# Engineering a nanobody against a periplasmic mercury ion-binding protein

Target, from Pseudomonadota: MKKLFAALALAAVAPAWAAMQTVTLSVPGMTCETCPITVKHALSKVDGVSKTEVSFEKRQAVVTFDDAKTSVQKLIKATEDAGYPSSVKH

Starting nanobody: EVQVVESGGGLVQPGGSLRLSCAASGFTSSFSRIWLGWYRQAPGNQHERVAIISTSGRTFYPDSVKGRFTISRDNAKNTGYLQMNSLKSEDTAVYYCAAFLAGDELKAYWGQGTQVTVSS

In silico complex, binder last:
């Protein structure tokens, strides 16, 4: 009775949804009415981002992304390339 | 304590020029590692970002001031500048410098503001 390598192989071919992650970015420079629109645009254009929620009141962006396609470092770079320094909120 | 102090505001006629200064002090990291920004607020309005400069010297401006305002930095003097040319009455506001410093989380530090009035 051979146990299964088939069960292990299924686990090794991890489903694509298991790669989705959520991060909160602090974006303290978002202090103008149009600032959140620009930040959301910059983040939403990153390949692998599926959802971007920007809070003007909290100066934060909550980003859901596929970590097989992008990373937190690339998200921070996207806001910086739009003129908004950012960092991970803990 | 981190301090940011603006200077150089005043009264100027339309078409005139002013240069604002932003002196930053009290931080433990190098000045070259902070982003600087200039924001303005007129009575009854929200903040408007009018200039930002990155650690590498990249600059960003809204269309309302592009071509007229220039942000710069002198890292040796821990000072940022906003050169404002071709001033218009709608540029009348309190101008604030912001320094964005990294720590556990990125923080913004604001000056007290300097008044710019563009009037005949």
């Amino acid at each position: 009775m051979k146990k299964l390598f088939a069960a292990l192989a299924l686990a090794a071919v991890a489903p694509a949804w298991a790669a989705m992650q959520t991060v909160t970015l602090s974006v303290p420079g978002m202090t103008c009415e149009t600032c959140p629109i620009t930040v959301k645009h910059a983040l939403s254009k990153v390949d692998g981002v599926s959802k971007t929620e920007v809070s003007f009141e909290k100066r934060q962006a909550v980003v859901t992304f596929d970590d097989a396609k992008t990373s937190v470092q690339k998200l921070i770079k996207a806001t910086e390339d739009a003129g908004y320094p950012s960092s991970v909120k803990h | 304590e981190v301090q940011v102090v603006e200077s150089g505001g005043g009264l100027v006629q339309p078409g005139g020029s002013l240069r604002l200064s932003c002196a930053a002090s009290g931080f433990t990291s190098s000045f070259s590692r902070i982003w600087l920004g200039w924001y303005r607020q007129a009575p009854g309005n929200q903040h408007e970002r009018v200039a930002i400069i990155s650690t590498s010297g990249r600059t960003f401006y809204p269309d309302s001031v592009k071509g007229r305002f220039t942000i710069s930095r002198d890292n040796a003097k821990n000072t940022g500048y906003l050169q404002m040319n071709s001033l218009k009455s709608e540029d009348t506001a309190v101008y604030y410098c912001a320094a964005f410093l990294a720590g556990d989380e990125l923080k913004a530090y604001w000056g007290q503001g300097t008044q710019v009035t563009v009037s005949s």

The site combined target loop residues around Pro28 and Thr31, a helix bearing Glu80 and Asp81, and the stretch from Gly83 to His90. The nanobody met it with all three complementarity-determining regions (CDRs) and several framework residues. Numbering is sequential along each chain and follows no antibody scheme. All structures and binding outcomes here were computed by a prediction model, not measured.

## 1. R58K + E105N

Both binder residues formed salt bridges: Arg58 in CDR2 with target Asp81, and Glu105 in CDR3 with target Lys89. The design scored below the starting nanobody, which remained the current lead. Lys58 only grazed Asp81, and Asn105 only grazed target Ser87, so the lost charge pairs were the likely cost.

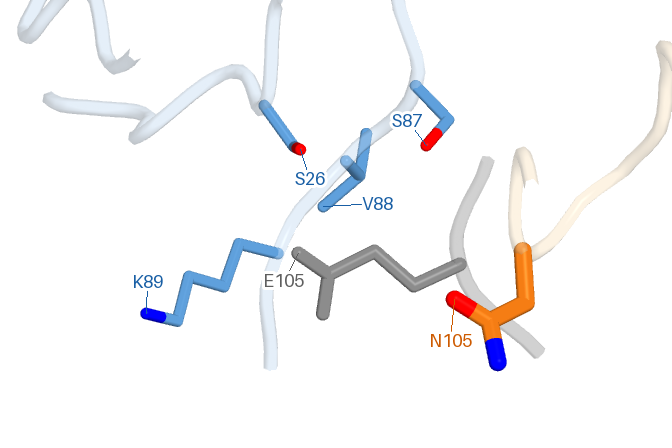
E105N beside target Ser26 and Ser87 to Lys89, with the old side chain gray, the new one orange and target residues blue. The close-ups each come from a single predicted structure, whose polar contacts are dashed; the text counts only contacts that most of the models share.

## 2. I52R + L106F

Ile52 in CDR2 brushed target Gly83, while Leu106 in CDR3 lay against target Pro28, Pro85 and Ser86. This pair came out far behind in the prediction, and the model could not place the nanobody reliably. Either the added charge or the bulkier ring may have disrupted the fit.

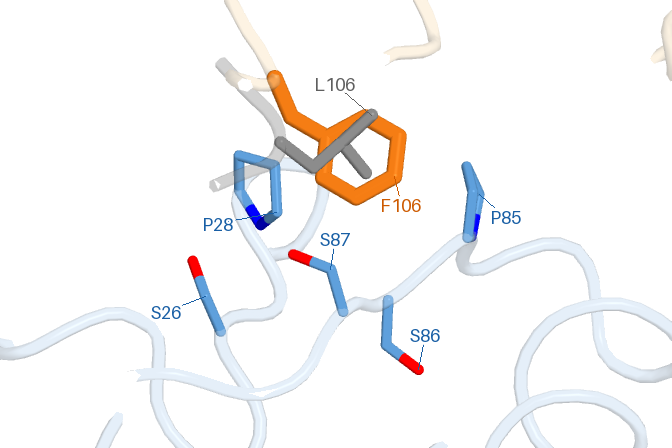
L106F among target Pro28, Pro85 and Ser86.

## 3. R58E + F60V

In CDR2, Arg58 paired with target Asp81, and Phe60 covered target Asp81 to Gly83. By the model, the design was far less likely to bind. No dependable complex emerged. Glutamate could repel Asp81, and valine offers less surface than an aromatic ring.

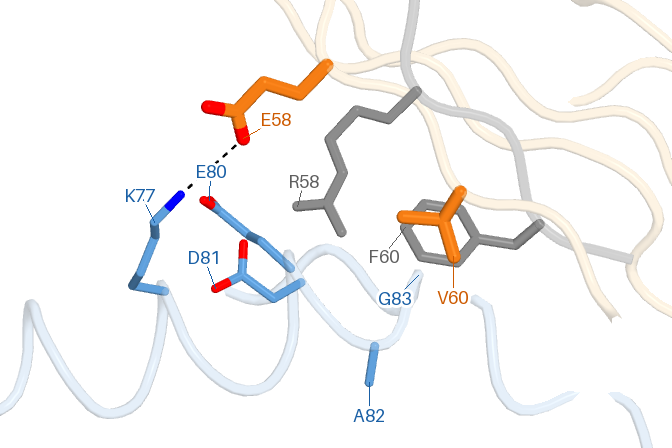
R58E + F60V near target Asp81, Ala82 and Gly83.

## 4. R58N + F100Y

The salt-bridging Arg58 changed together with CDR3 Phe100, which rested on target Pro28, Gly29 and Pro85. The result scored far below the current lead. Tyr100 kept those contacts, but Asn58 had no stable partner and binder Glu105 no longer lay against target Lys89. These losses may explain the drop, although the added hydroxyl could also have contributed.

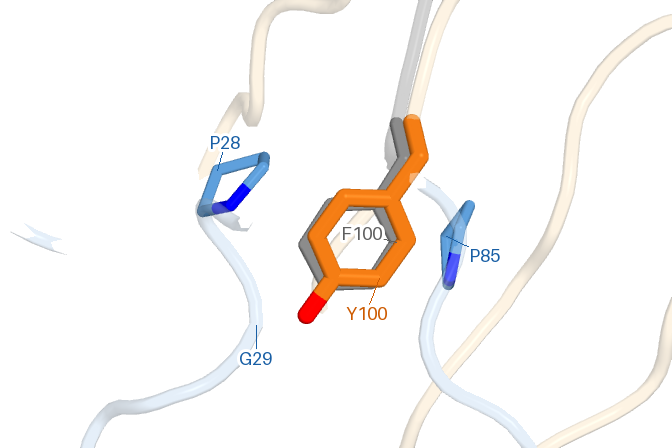
F100Y beside target Pro28, Gly29 and Pro85.

## 5. T55S + A108I

Thr55 in CDR2 made no lasting target contact, whereas Ala108 in CDR3 touched target Pro28. The design came out ahead in the prediction and became the current lead. Ser55 stayed unengaged, Ile108 still met Pro28, and binder His47 gained contact with target Thr31. A larger aliphatic group plausibly covered the proline better, though neither mutation was tested alone.

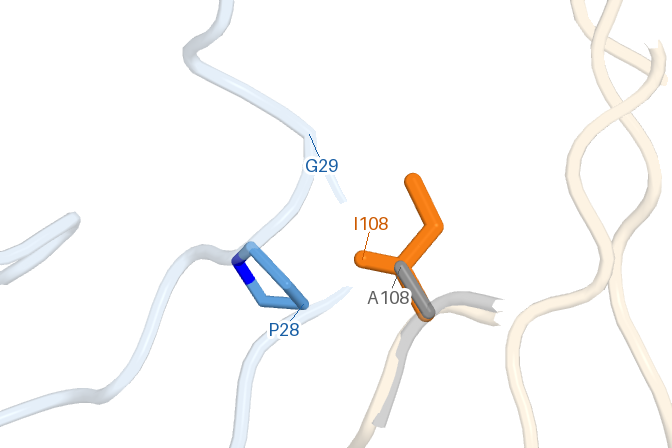
A108I beside target Pro28 and Gly29.

## 6. I108W

The newly installed Ile108, lying against target Pro28, became tryptophan. This was expected to be a much weaker binder. Its placement was uncertain, suggesting that the space beside Pro28 could not accommodate a rigid double ring.

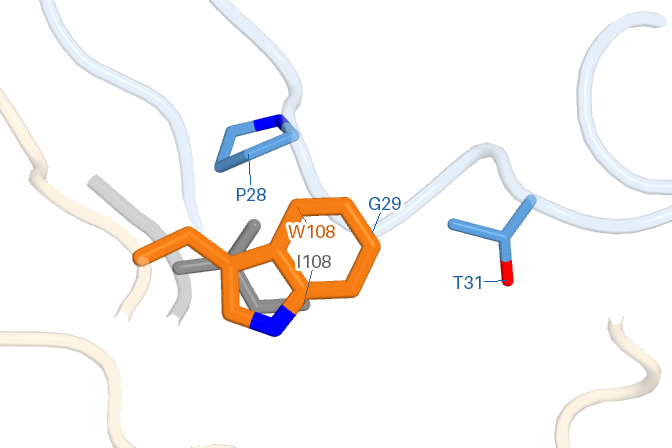
I108W near target Pro28, Gly29 and Thr31.

## 7. W35P + F100S

Trp35 in CDR1 covered target Glu80, Gly83 and Pro85, and binder Phe100 spanned target Pro28 and Pro85. The prediction put this design far behind, without a convincing binding arrangement. Removing both rings probably stripped away nonpolar contact, and proline may also have distorted the nanobody backbone.

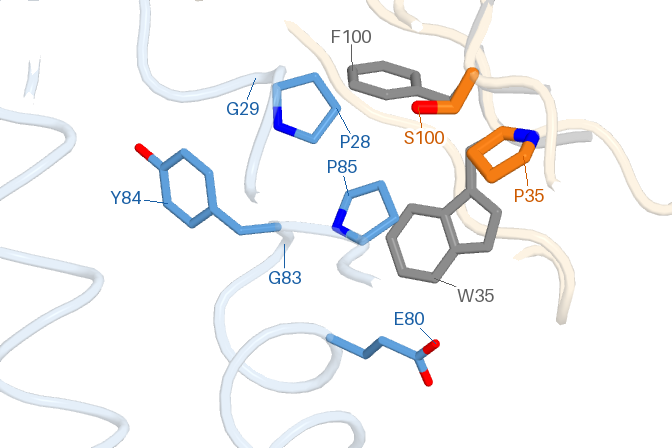
W35P + F100S overlaid on the earlier design's pose, near target Pro28, Gly83 and Pro85.

## 8. F60S + L106G

Binder Phe60 sat against the end of the target helix, and Leu106 against target Pro28, Pro85 and Ser86. Binding became much less likely, by the model, which found no reliable orientation. Serine and glycine were presumably too small to replace the hydrophobic packing.

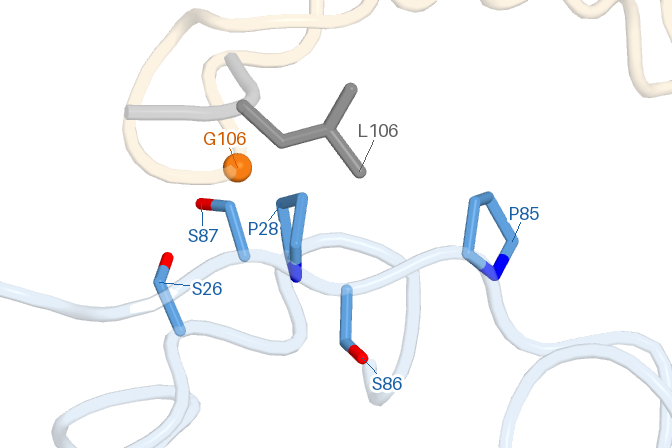
L106G overlaid on the earlier design's pose, near target Pro28, Pro85 and Ser86.

## 9. R58H + D104W

Binder Arg58 bridged to target Asp81, while Asp104 in CDR3 skimmed target Val88 and His90. The design scored far below the current lead. Trp104 settled against His90, but His58 held no steady contact. The new packing apparently could not compensate for the missing salt bridge.

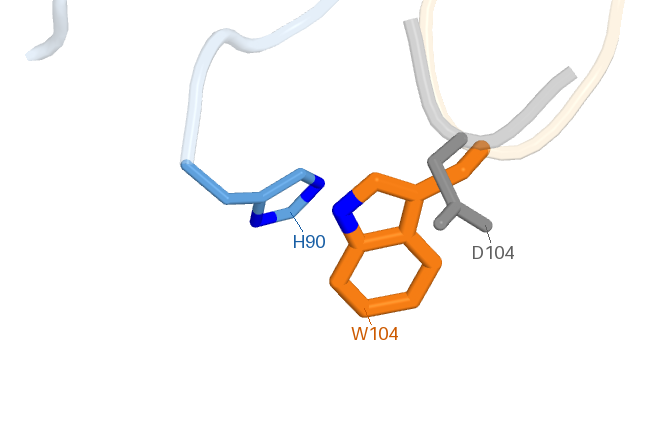
D104W beside target His90.

## 10. A102P

Ala102 in CDR3 had no persistent contact with the target. The proline variant was expected to be a stronger binder and became the current lead. Pro102 also stayed off the target. Elsewhere, binder Arg58 gained a hydrogen bond to the backbone of target Asp81, while binder Gln46 lost contact with target Glu33. Proline restricts backbone rotation and may have steadied the loop in its binding shape.

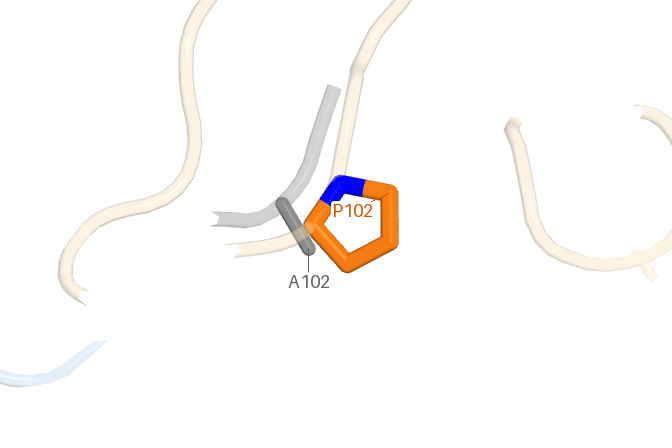
A102P, with no target residue close enough to be drawn.

## 11. L106V + I108L

Both CDR3 residues touched target Pro28. Leu106 also met target Pro85 and Ser86, and its backbone hydrogen-bonded to target Ser87. The design scored above the current lead and replaced it. Val106 and Leu108 kept the same partners, while binder His47 lost a hydrogen bond to target Thr31. The contacts therefore did not explain the gain, though a subtly better fit was possible.

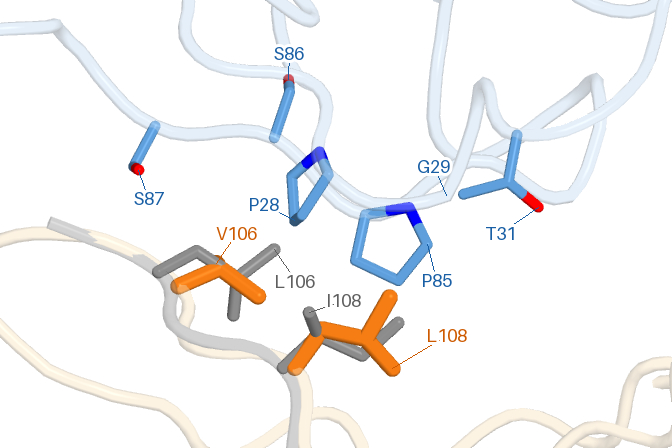
L106V + I108L near target Pro28, Pro85, Ser86 and Ser87.

## 12. F60L + E105D

Binder Phe60 covered target Asp81 to Gly83. Glu105 now lay along target Lys89 and His90, hydrogen-bonding to the latter's backbone. The pair fell far behind in the prediction. Leu60 retained only target Ala82, and Asp105 merely brushed target Ser87. Preserving hydrophobicity and charge was apparently insufficient when the side chains lost reach.

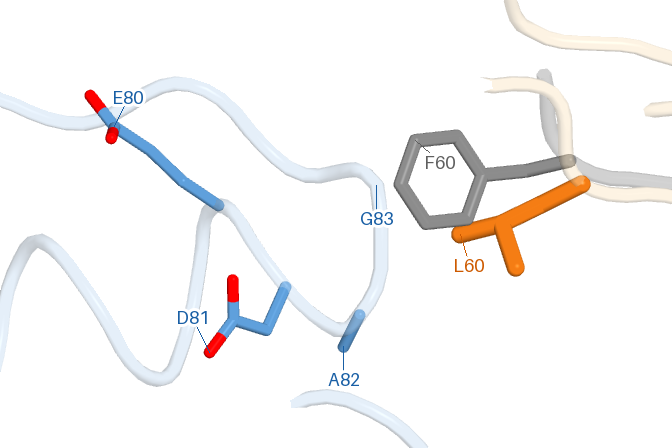
F60L beside target Glu80 to Gly83.

## 13. E105L

Binder Glu105, the partner of target Lys89 and His90, was changed alone. The model rated the design far less likely to bind and gave no trustworthy complex. Leucine can neither complement lysine's charge nor accept a side-chain hydrogen bond, which probably explained the loss.

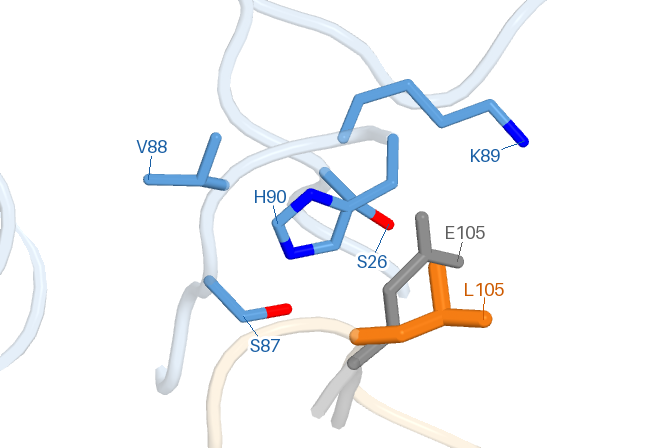
E105L overlaid on the earlier design's pose, near target Ser87 to His90.

## 14. F100L + E105L

The same Glu105 mutation was combined with a change at binder Phe100, which touched target Pro28, Gly29 and Pro85. A much weaker binder was predicted. Leu100 kept both prolines but lost Gly29, Leu105 made only glancing contacts, and binder Arg49 lost a hydrogen bond to the backbone of target Ala82. Since E105L alone was very costly, the share due to F100L was unclear.

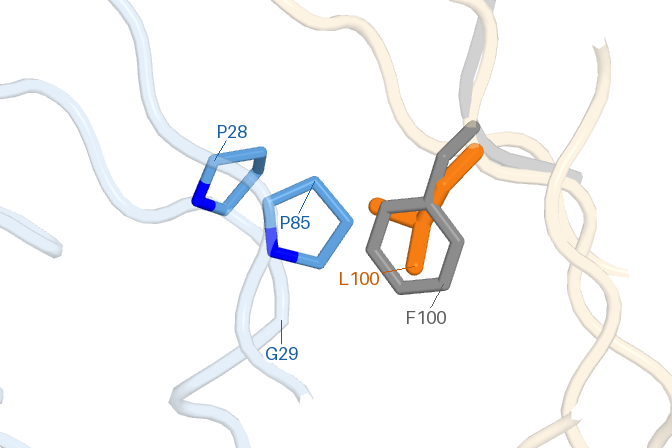
F100L beside target Pro28, Gly29 and Pro85.

## 15. F60M + D104Y

Binder Phe60 rested on target Asp81 to Gly83, and Asp104 lightly touched target Ser87, Val88 and His90. This design scored far below the current lead. Tyr104 gained packing and a hydrogen bond with His90, while Met60 lost Gly83. As with leucine, this suggested that a flat ring covered the helix end better.

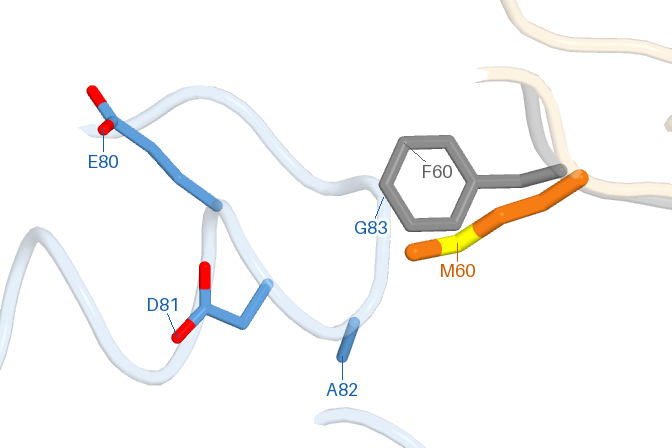
F60M beside target Glu80 to Gly83.

## 16. F100L + K107P

Within CDR3, Phe100 contacted target Pro28, Gly29 and Pro85, whereas Lys107 had no regular target partner. The design came out far behind in the prediction, with its position unresolved. Loss of the ring, or a backbone constraint between binder Val106 and Leu108, could have been responsible.

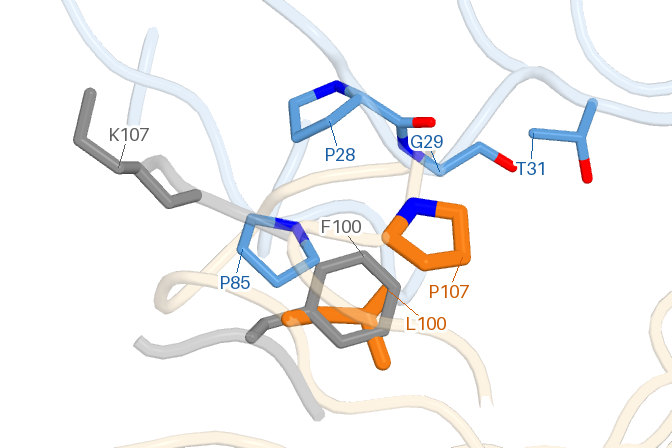
F100L + K107P overlaid on the earlier design's pose, near target Pro28, Gly29 and Pro85.

## 17. F100Y + L108D

Binder Phe100 and Leu108 both pressed against target Pro28. By the model, binding was far less likely, and no credible arrangement was found. A hydroxyl and a carboxylate are costly to remove from water, and proline's nonpolar ring would probably offer little in return.

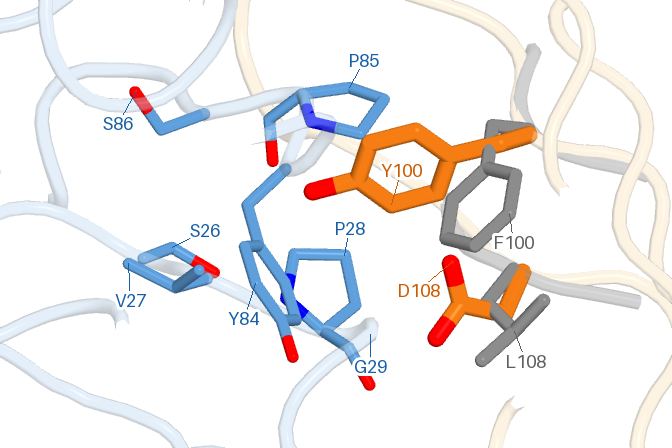
F100Y + L108D overlaid on the earlier design's pose, near target Pro28, Gly29 and Pro85.

## 18. R58Y

Binder Arg58 engaged both the side chain and backbone of target Asp81, but also lay near the like charge of target Lys77. The design scored below the current lead. Tyr58 made no lasting contact, suggesting that the bonds to Asp81 outweighed any relief from repulsion.

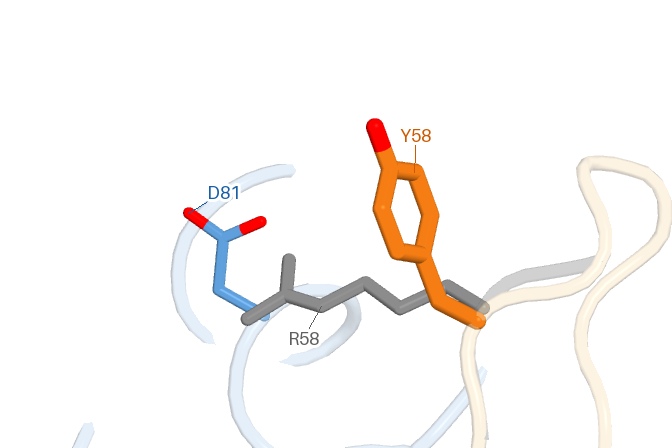
R58Y beside target Asp81.

## The final design and what the target favors

Design 11 was the best overall: EVQVVESGGGLVQPGGSLRLSCAASGFTSSFSRIWLGWYRQAPGNQHERVAIISSSGRTFYPDSVKGRFTISRDNAKNTGYLQMNSLKSEDTAVYYCAAFLPGDEVKLYWGQGTQVTVSS

It carried T55S + A102P + L106V + A108L relative to the starting nanobody and scored far above it, with a confidently predicted interface.

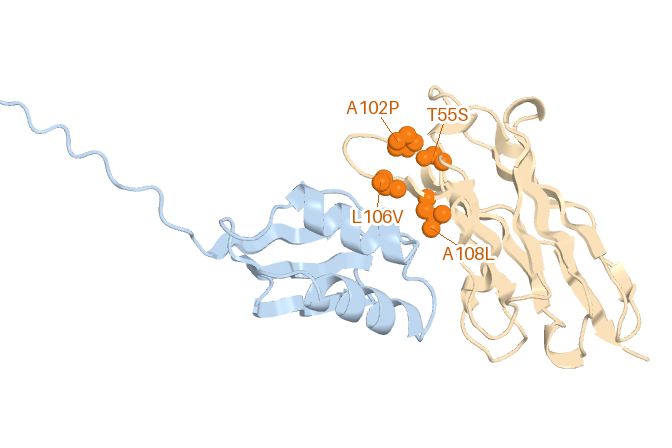
The final complex, with the target pale blue, the binder pale orange and side chains that differ from the start as orange spheres.

The predictions favored nonpolar cover over target Pro28, Gly83 and Pro85, supplied by aromatic binder residues Trp35, Phe60 and Phe100 and by medium-sized aliphatic residues at 106 and 108. The three aromatics were only changed alongside other mutations, so their individual importance remained an inference. On either side, the model preferred long charged side chains: Arg58 for target Asp81, and Glu105 for target Lys89 and His90. Proline was favored at binder position 102, away from the contacts. Framework Tyr39 and Arg49 hydrogen-bonded to the target backbone but were never varied.

The predictions argued against shortening or neutralizing the two charged residues, shrinking the aromatics, placing tryptophan or polar groups against target Pro28, and trading established contacts for new ones at target His90.